Changes to a Nanobody Against Bacterial Acyl Carrier Protein, Candidate by Candidate

The target is acyl carrier protein from Bacteria.

Target sequence: MSAVDAPASRLTPPVSERVRKIIASVIEVEIERVTDDAYLGVDLGADVLDQVELEVEIEDEFDVRFADDEFEIKRQTRVCDVIAQVQRKLAEGR

Starting nanobody, with residues numbered sequentially along the chain: DVQLVESGGGLVQPGGSLRLSCAASESIAGINKLAWYRQGPGEQRELVAVIFSDLSTGYADSVKGRFTISRDNAKNMVYLLMSNLRPEDTAVYYCNRVNYEPWGQGTQVTVSS

Modelled complex:
Amino acid sequence: MSAVDAPASRLTPPVSERVRKIIASVIEVEIERVTDDAYLGVDLGADVLDQVELEVEIEDEFDVRFADDEFEIKRQTRVCDVIAQVQRKLAEGR
Amino acid sequence: DVQLVESGGGLVQPGGSLRLSCAASESIAGINKLAWYRQGPGEQRELVAVIFSDLSTGYADSVKGRFTISRDNAKNMVYLLMSNLRPEDTAVYYCNRVNYEPWGQGTQVTVSS
């Protein structure tokens, strides 16, 4: 992960932490519930609009734009799946 | 590049119905997420309904069971059928792609007795 994080610095939190905070904020759940294996729908209670808004907030946070078929956020998507998709997109944007 | 023009708003009594239309200047067949938003007096614009290219849909809790979004890719139209309208539904309604600018002029819906 690495290219955007400075070694001894905490000025820019890791991508995973930023994504989890966005998930917690959009779905309105405590950050402690946003674990890697949690399902957005079944475990966290996200509805379809939450999932659409999550994509928008991620695009805004990381200044990226996903193509229509590039990013998958659904009720059966896990937190770790969202993080992995964001990390992959950022790695491509070099 | 795609322009989306809203129409069909008006003044309606509580309990009434309206169908909003959204005409696109180009094909919408390649656009996955199309949505209706609304903005009430002094409020921020909020997402009301979304429809995907596979025709699955999502709705805000405040309108579930009363509003129906649909799309007609052949006619380049998106619709919002609103029934059992309440004064709280009073707003300017906008049609757009999710997270895209610019916004159209919208169409005013006023629910008042």

Every structure and every binding outcome described here was computed; none was measured in the laboratory.

1. The first candidate carried I31L, a change in the first complementarity-determining region (CDR1) of the binder. Predicted affinity for the I31L variant stayed about the same, so the starting design remained the current lead. Ile31 made only slight contact with the target's Asp68, and Leu31 did likewise. The two side chains are similar in size and both are nonpolar, which probably explains why the exchange mattered so little.

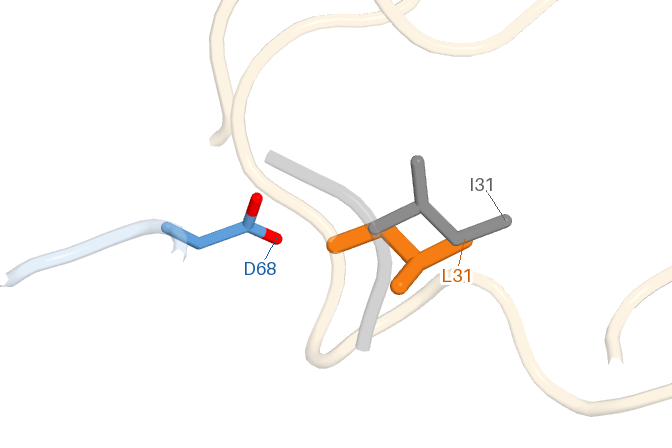
Close-up of I31L beside the target's Asp68, with the old side chain in gray, the new one in orange and the target in blue. Each close-up shows one of several predicted models, with close polar atoms joined by dashes; a bond that most other predictions lack is treated as absent in the text.

2. The next candidate combined G30I/K33D in CDR1 with Y100L in CDR3. Per the run, G30I/K33D/Y100L appeared to compromise binding, and the current lead was kept. In the lead, the binder's Lys33 formed a salt bridge with the target's Glu55, Gly30 lightly touched Asp68, and Tyr100 had no steady contact. The variant gave no dependable modelled pose, so its new contacts cannot be read. A likely contributor is K33D, which puts a negative charge where a positive one had faced an acidic residue, but the three changes were not separated.

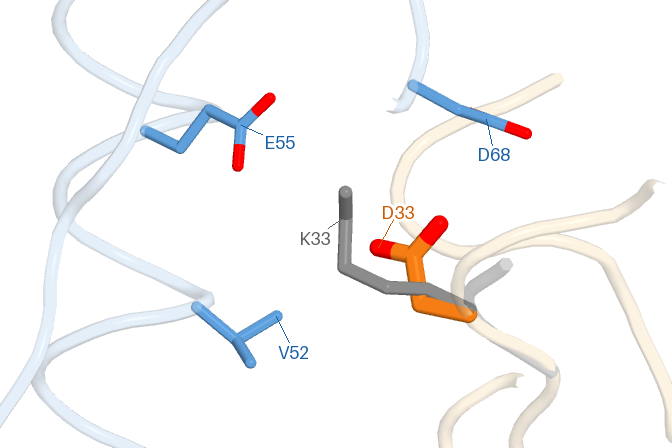
Close-up of K33D, laid onto the earlier design's pose, with the target's Val52, Glu55 and Asp68.

3. This candidate joined V50L/Y59K in CDR2 with N99S in CDR3. After V50L/Y59K/N99S, the binder was predicted to bind far more loosely, and the lead did not change. Before the changes, Val50 packed against the target's Val52, Tyr59 lightly touched Leu49, and Asn99 both packed against Val56 and hydrogen-bonded to Glu59. The model of the variant was too uncertain to show what replaced these contacts. Losing the interactions of Asn99 may have contributed, though the combination does not show which change did the damage.

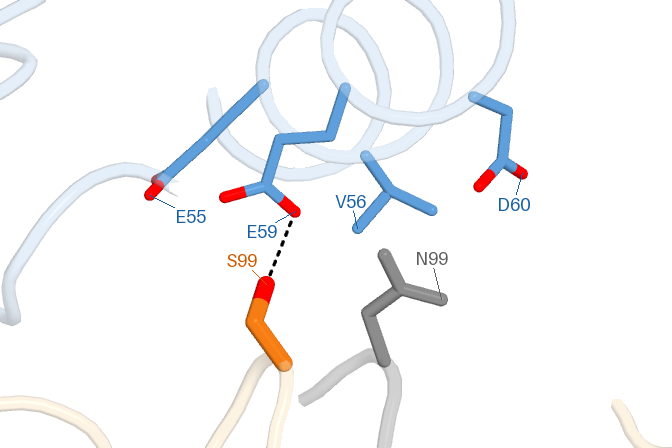
Close-up of N99S with the target's Glu55, Val56, Glu59 and Asp60.

4. Here I31L was tried again, now with N32H in CDR1 and F52L in CDR2. Of the two, the current lead and the I31L/N32H/F52L variant, the better predicted binder of the target was the variant, which became the new lead. Position 31 still only grazed Asp68. Like Asn32 before it, His32 packed against the target's Asp68 and hydrogen-bonded to it through the binder's own backbone. Leu52 packed on Val48, as Phe52 had. Elsewhere, Lys33 gained a salt bridge with Asp68, while Asp61 no longer sat close to the like-charged Asp47; Leu47 lost its packing on Val52. The additional pairing of opposite charges at Lys33 may account for part of the gain, which belongs to the three changes together.

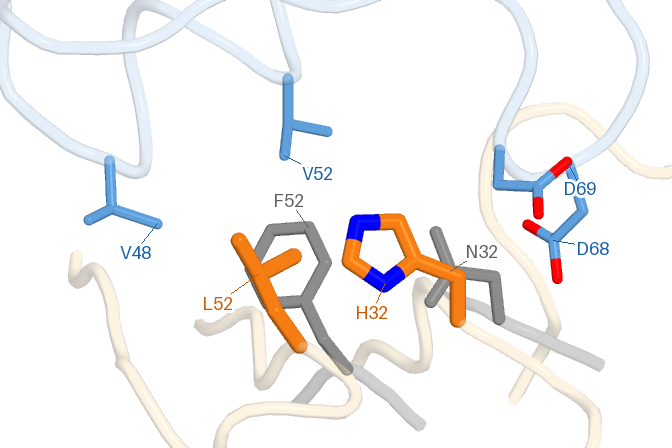
Close-up of N32H and F52L with the target's Val48, Val52, Asp68 and Asp69.

5. The fifth candidate carried K33Y in CDR1, V50T in CDR2 and Y100F in CDR3. The consequence of K33Y/V50T/Y100F for complex formation was, by prediction, a loss, and the lead stayed in place. Lys33 had formed salt bridges with the target's Glu55 and Asp68, and its side chain had hydrogen-bonded to the backbone of Asp68. Tyr33 instead packed on Val52 and Glu55 and hydrogen-bonded to Glu55. Thr50 kept the packing of Val50 on Leu49 and Val52, and position 100 had no steady contact either way. The binder's Arg97 gained a salt bridge with Asp68, but Lys64 lost one with Asp47. An uncharged tyrosine cannot replace lysine's charge pairing, a plausible reason for the result.

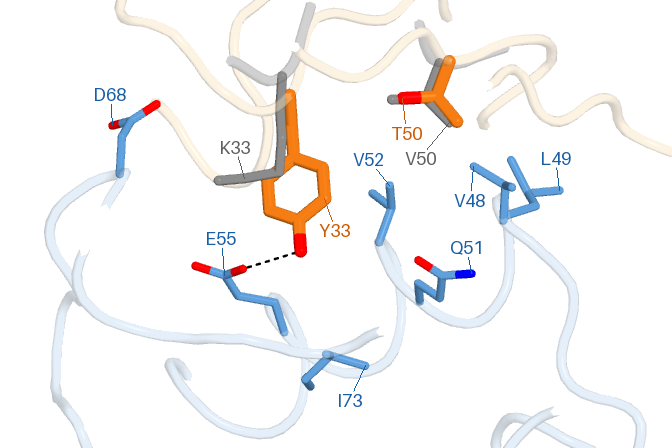
Close-up of K33Y and V50T with the target's Val48, Leu49, Gln51, Val52, Glu55, Asp68 and Ile73.

6. Three CDR2 changes came next: V50I/T57Y/Y59T. With V50I/T57Y/Y59T in place, recognition of the target was predicted to deteriorate, so the lead was retained. Ile50 packed on the target's Leu49 and Val52, just as Val50 had. Position 57 still made slight contact with Val48, and position 59 with Leu49. These contacts do not explain the decline, and the grouping leaves open which change was responsible.

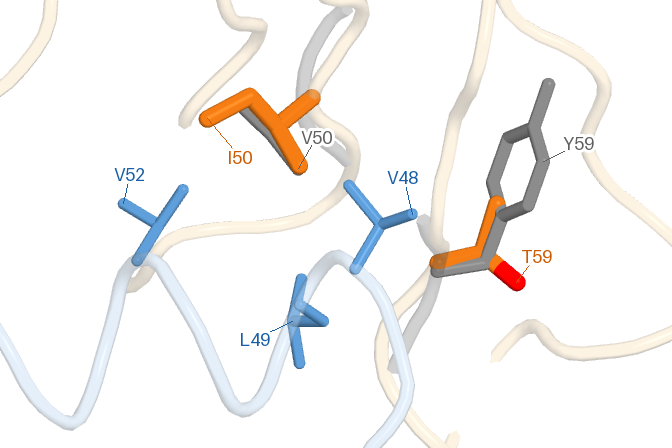
Close-up of V50I and Y59T with the target's Val48, Leu49 and Val52.

7. This candidate paired G30L in CDR1 with G58S/Y59L in CDR2. Predicted affinity for the G30L/G58S/Y59L variant went down sharply, and the lead was unchanged. The original residues made only light contacts: Gly30 with the target's Asp68, Gly58 with Val48 and Leu49, and Tyr59 with Leu49. No trustworthy arrangement emerged for the variant, so the fate of those contacts is unknown. One possibility is that side chains added at the two glycines were poorly accommodated, but the test does not isolate either.

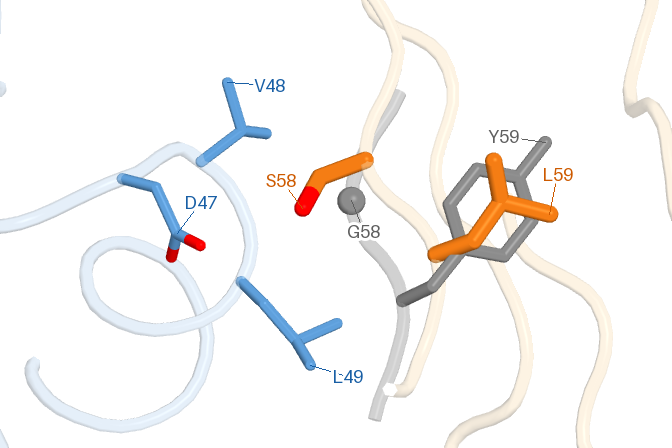
Close-up of G58S and Y59L with the target's Asp47, Val48 and Leu49.

8. The next candidate made a single CDR2 change, G58E. Per the run, G58E appeared to compromise binding severely, and the lead was kept. Gly58 had lightly touched the target's Val48 and Leu49. With Glu58, the complex could not be placed with confidence, so no replacement contact can be described. Because this change stood alone, the loss can be assigned to it. Glutamate brings both bulk and negative charge to a spot that held only glycine, beside nonpolar target residues; either feature could be at fault.

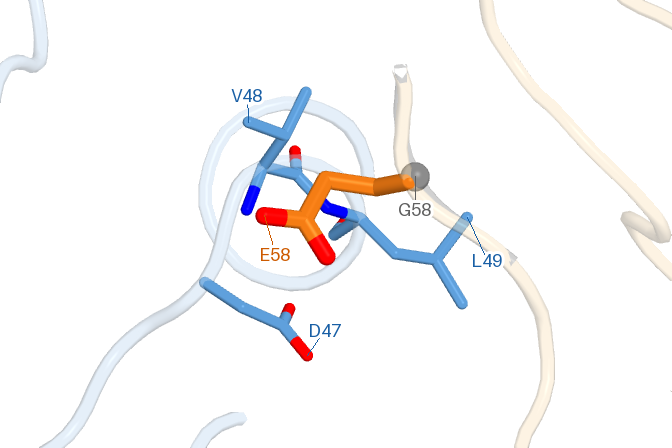
Close-up of G58E, laid onto the earlier design's pose, with the target's Asp47, Val48 and Leu49.

9. Another single CDR2 change followed, T57A. After T57A, the binder was predicted to bind more tightly, and the variant became the current lead. Thr57 had made slight contact with the target's Val48, and Ala57 did the same. The change stood alone, so the gain is its own, but the listed contacts do not reveal the cause. Alanine is smaller and less polar than threonine, and either property might suit a position at the edge of a valine.

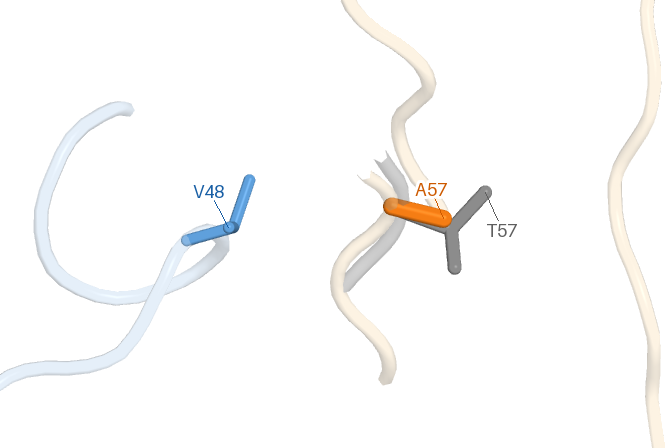
Close-up of T57A with the target's Val48.

10. This candidate brought together K33Y in CDR1 and G58V/Y59L in CDR2. Of the two, the current lead and the K33Y/G58V/Y59L variant, the better predicted binder was the lead, by a wide margin, and it was carried forward. Lys33 had paired with the target's acidic Glu55 and Asp68, while Gly58 and Tyr59 had made light contacts around Val48 and Leu49. The variant's pose was too uncertain to interpret. Removing the positive charge at position 33 probably hurt, but its share cannot be separated from those of the other two changes.

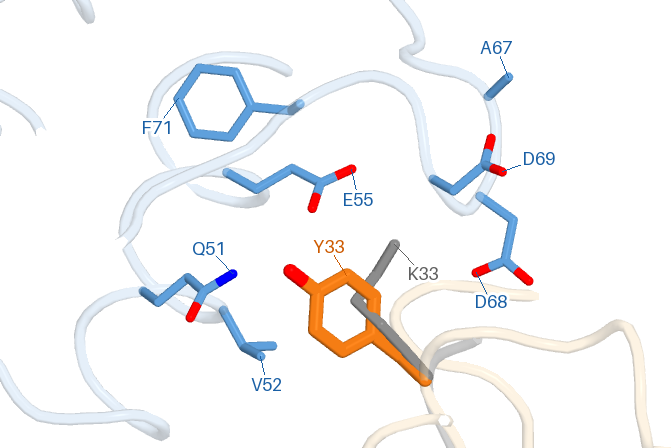
Close-up of K33Y, laid onto the earlier design's pose, with the target's Gln51, Val52, Glu55, Ala67, Asp68, Asp69 and Phe71.

11. The eleventh candidate carried L52F/G58A in CDR2 and Y100L in CDR3. The consequence of L52F/G58A/Y100L for complex formation was, by prediction, a large loss, and the lead stood. Some contacts grew: Phe52 packed on the target's Val52 as well as Val48, Ala58 packed on Val48, Leu100 packed on Arg65, and the binder's Leu47 regained Val52. Against this, Lys33 lost its salt bridge with Asp68, and Val50 lost its packing on Leu49 and Val52. The added nonpolar contacts seemingly did not compensate for those losses, though no single change can be blamed.

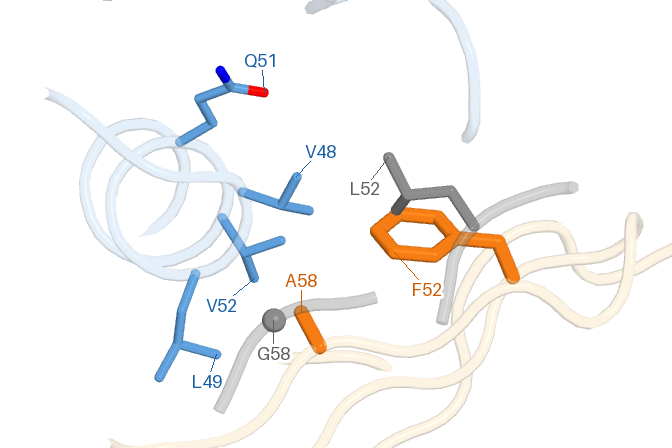
Close-up of L52F and G58A with the target's Val48, Leu49, Gln51 and Val52.

12. A single CDR3 change, V98I, was tested next. With V98I in place, recognition of the target was predicted to continue essentially unaltered, and the lead was not replaced. Val98 packed on the target's Val52, and Ile98 did too. Both side chains are nonpolar and branched, differing only modestly in size, so this contact probably tolerates either.

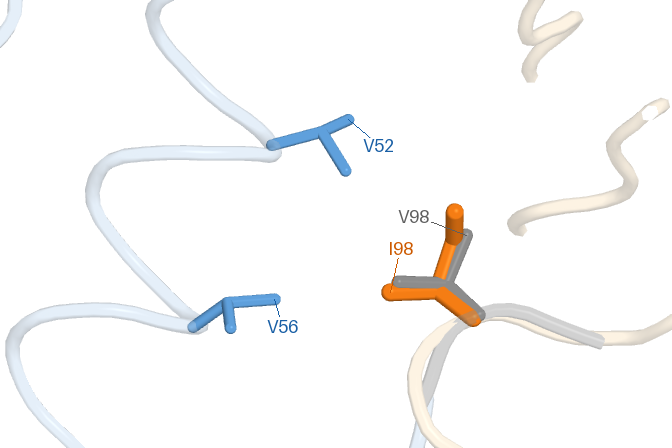
Close-up of V98I with the target's Val52 and Val56.

13. This candidate combined G30D in CDR1 with N99H/Y100N in CDR3. Predicted affinity for the G30D/N99H/Y100N variant went up, and it became the current lead. Asn99 had packed on the target's Val56 and hydrogen-bonded to Glu59. His99 kept both and added packing on Glu59 and Arg65 and a hydrogen bond to Asp60. Asp30 still only brushed Asp68, and Asn100, like Tyr100, had no steady contact. Histidine is both aromatic and polar, which may suit this mixed patch, but the gain was not traced to N99H alone.

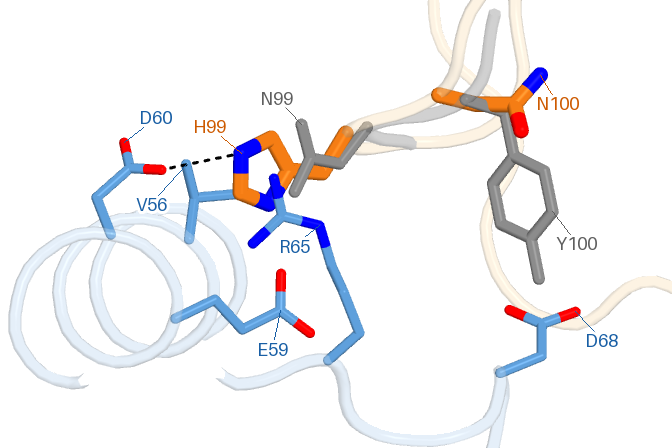
Close-up of N99H and Y100N with the target's Val56, Glu59, Asp60, Arg65 and Asp68.

14. Next came S56V/G58A in CDR2 with H99L in CDR3. Per the run, S56V/G58A/H99L appeared to compromise binding badly, so the lead was retained. His99 had packed on the target's Val56, Glu59 and Arg65 and hydrogen-bonded to Glu59 and Asp60; Ser56 and Gly58 had made only light contacts. The variant yielded no reliable pose. Leucine's nonpolar side chain cannot supply histidine's hydrogen bonds, a likely handicap, although the other two changes may also have contributed.

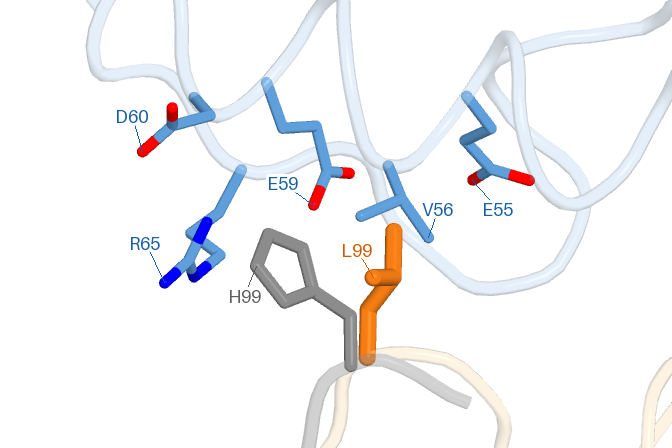
Close-up of H99L with the target's Glu55, Val56, Glu59, Asp60 and Arg65.

15. The CDR2 position 57 was then changed alone, by A57W. After A57W, the binder was predicted to bind far more loosely, and the lead was kept. Ala57 had made slight contact with the target's Val48, and so did Trp57, so the contacts alone do not explain the size of the loss. Tryptophan is much bulkier than alanine, and that bulk is a reasonable suspect.

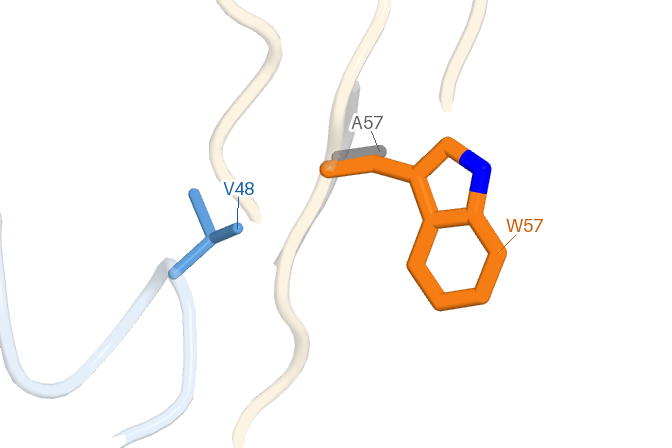
Close-up of A57W with the target's Val48.

16. A single CDR1 change followed, K33R. Of the two, the current lead and the K33R variant, the better predicted binder was the lead, which remained in place. Lys33 had bridged to both Glu55 and Asp68 on the target and hydrogen-bonded to the backbone of Asp68. Arg33 packed on Glu55 and kept that salt bridge, but lost the links to Asp68; the binder's His32 also lost its packing on Asp69. Positive charge alone was evidently not enough, and the lost contacts with Asp68 may explain the decline.

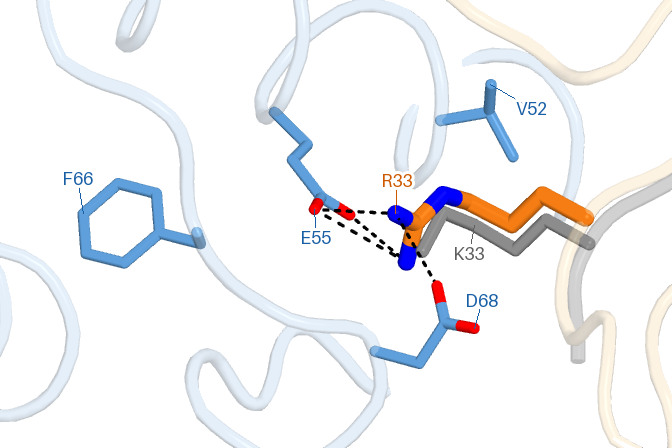
Close-up of K33R with the target's Val52, Glu55, Phe66 and Asp68.

17. The last candidate carried S56A/Y59R in CDR2 and R97P in CDR3. The consequence of S56A/Y59R/R97P for complex formation was, by prediction, a large loss, and the lead was unchanged. Arg97 had formed a salt bridge with the target's Asp68, whereas Pro97 had no steady contact. Lys33 also lost its bridge to Asp68, His32 its packing there, and His99 its hydrogen bond to Asp60, though His99 gained packing on Glu55. Positions 56 and 59 still made slight contacts. Proline has no charge to offer Asp68, a probable part of the problem, but the changes were not separated.

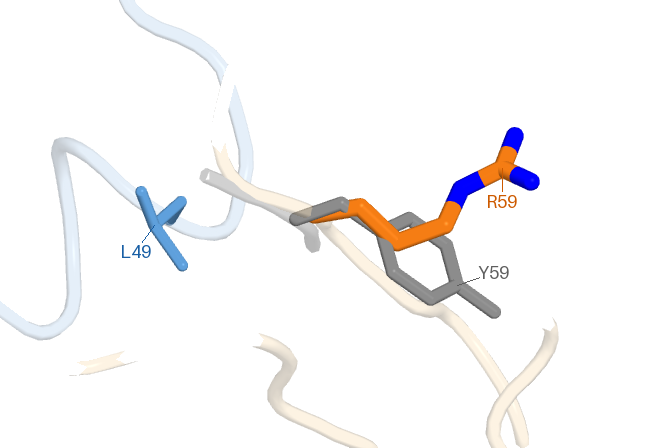
Close-up of Y59R with the target's Leu49.

The overall best design was therefore the thirteenth candidate, predicted to bind far better than the starting design. It carries G30D/I31L/N32H/F52L/T57A/N99H/Y100N.

Final nanobody sequence: DVQLVESGGGLVQPGGSLRLSCAASESIADLHKLAWYRQGPGEQRELVAVILSDLSAGYADSVKGRFTISRDNAKNMVYLLMSNLRPEDTAVYYCNRVHNEPWGQGTQVTVSS

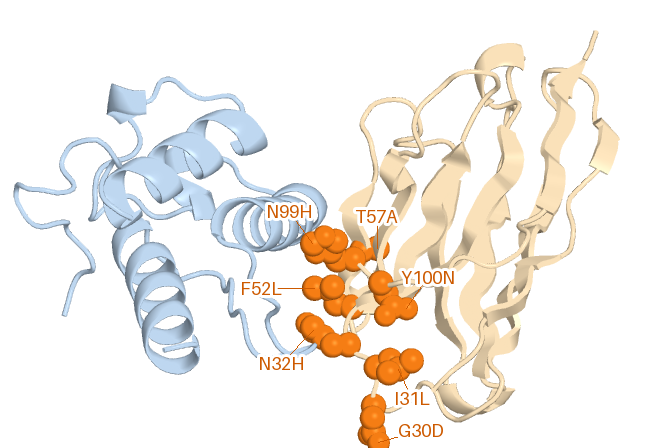
The whole final complex, with the target in pale blue, the binder in pale orange, and side chains that differ from the start shown as orange spheres.

What the predictions favor is a binder that meets two kinds of surface on this target. Around the target's Val48, Leu49 and Val52, they favor modest nonpolar side chains: Leu47, Val50, Leu52 and Val98 in the final binder. Valine or isoleucine served about equally at position 98. At position 50, leucine, threonine and isoleucine all appeared in weaker candidates, but always alongside other changes, so the preference for valine is tentative.

Toward the acidic residues, the predictions favor positive charge. Lys33 pairs with Glu55 and Asp68, Arg97 with Asp68, and Lys64 with Asp47. Lysine is the best supported choice at position 33: arginine was worse on its own, and tyrosine and aspartate fared worse in combinations. His32 packs on Asp68 and Asp69 and bonds to Asp68 through its backbone. At position 99, a side chain that can both pack and hydrogen-bond suits Val56, Glu59, Asp60 and Arg65; histidine appeared in a gain, while serine and leucine appeared in losses, all in combinations.

Position 57 favors a small side chain, with alanine better than threonine and tryptophan much worse. Position 58 is best left as glycine: glutamate alone was very damaging, and serine, valine and alanine each appeared in strongly weakened combinations. Tyr59 is prudent to keep, since every replacement came in a losing group, but none was tested alone. Above all, the predictions advise against giving up the positive charges that face Asp68 and Glu55, and against adding bulk at positions 57 and 58.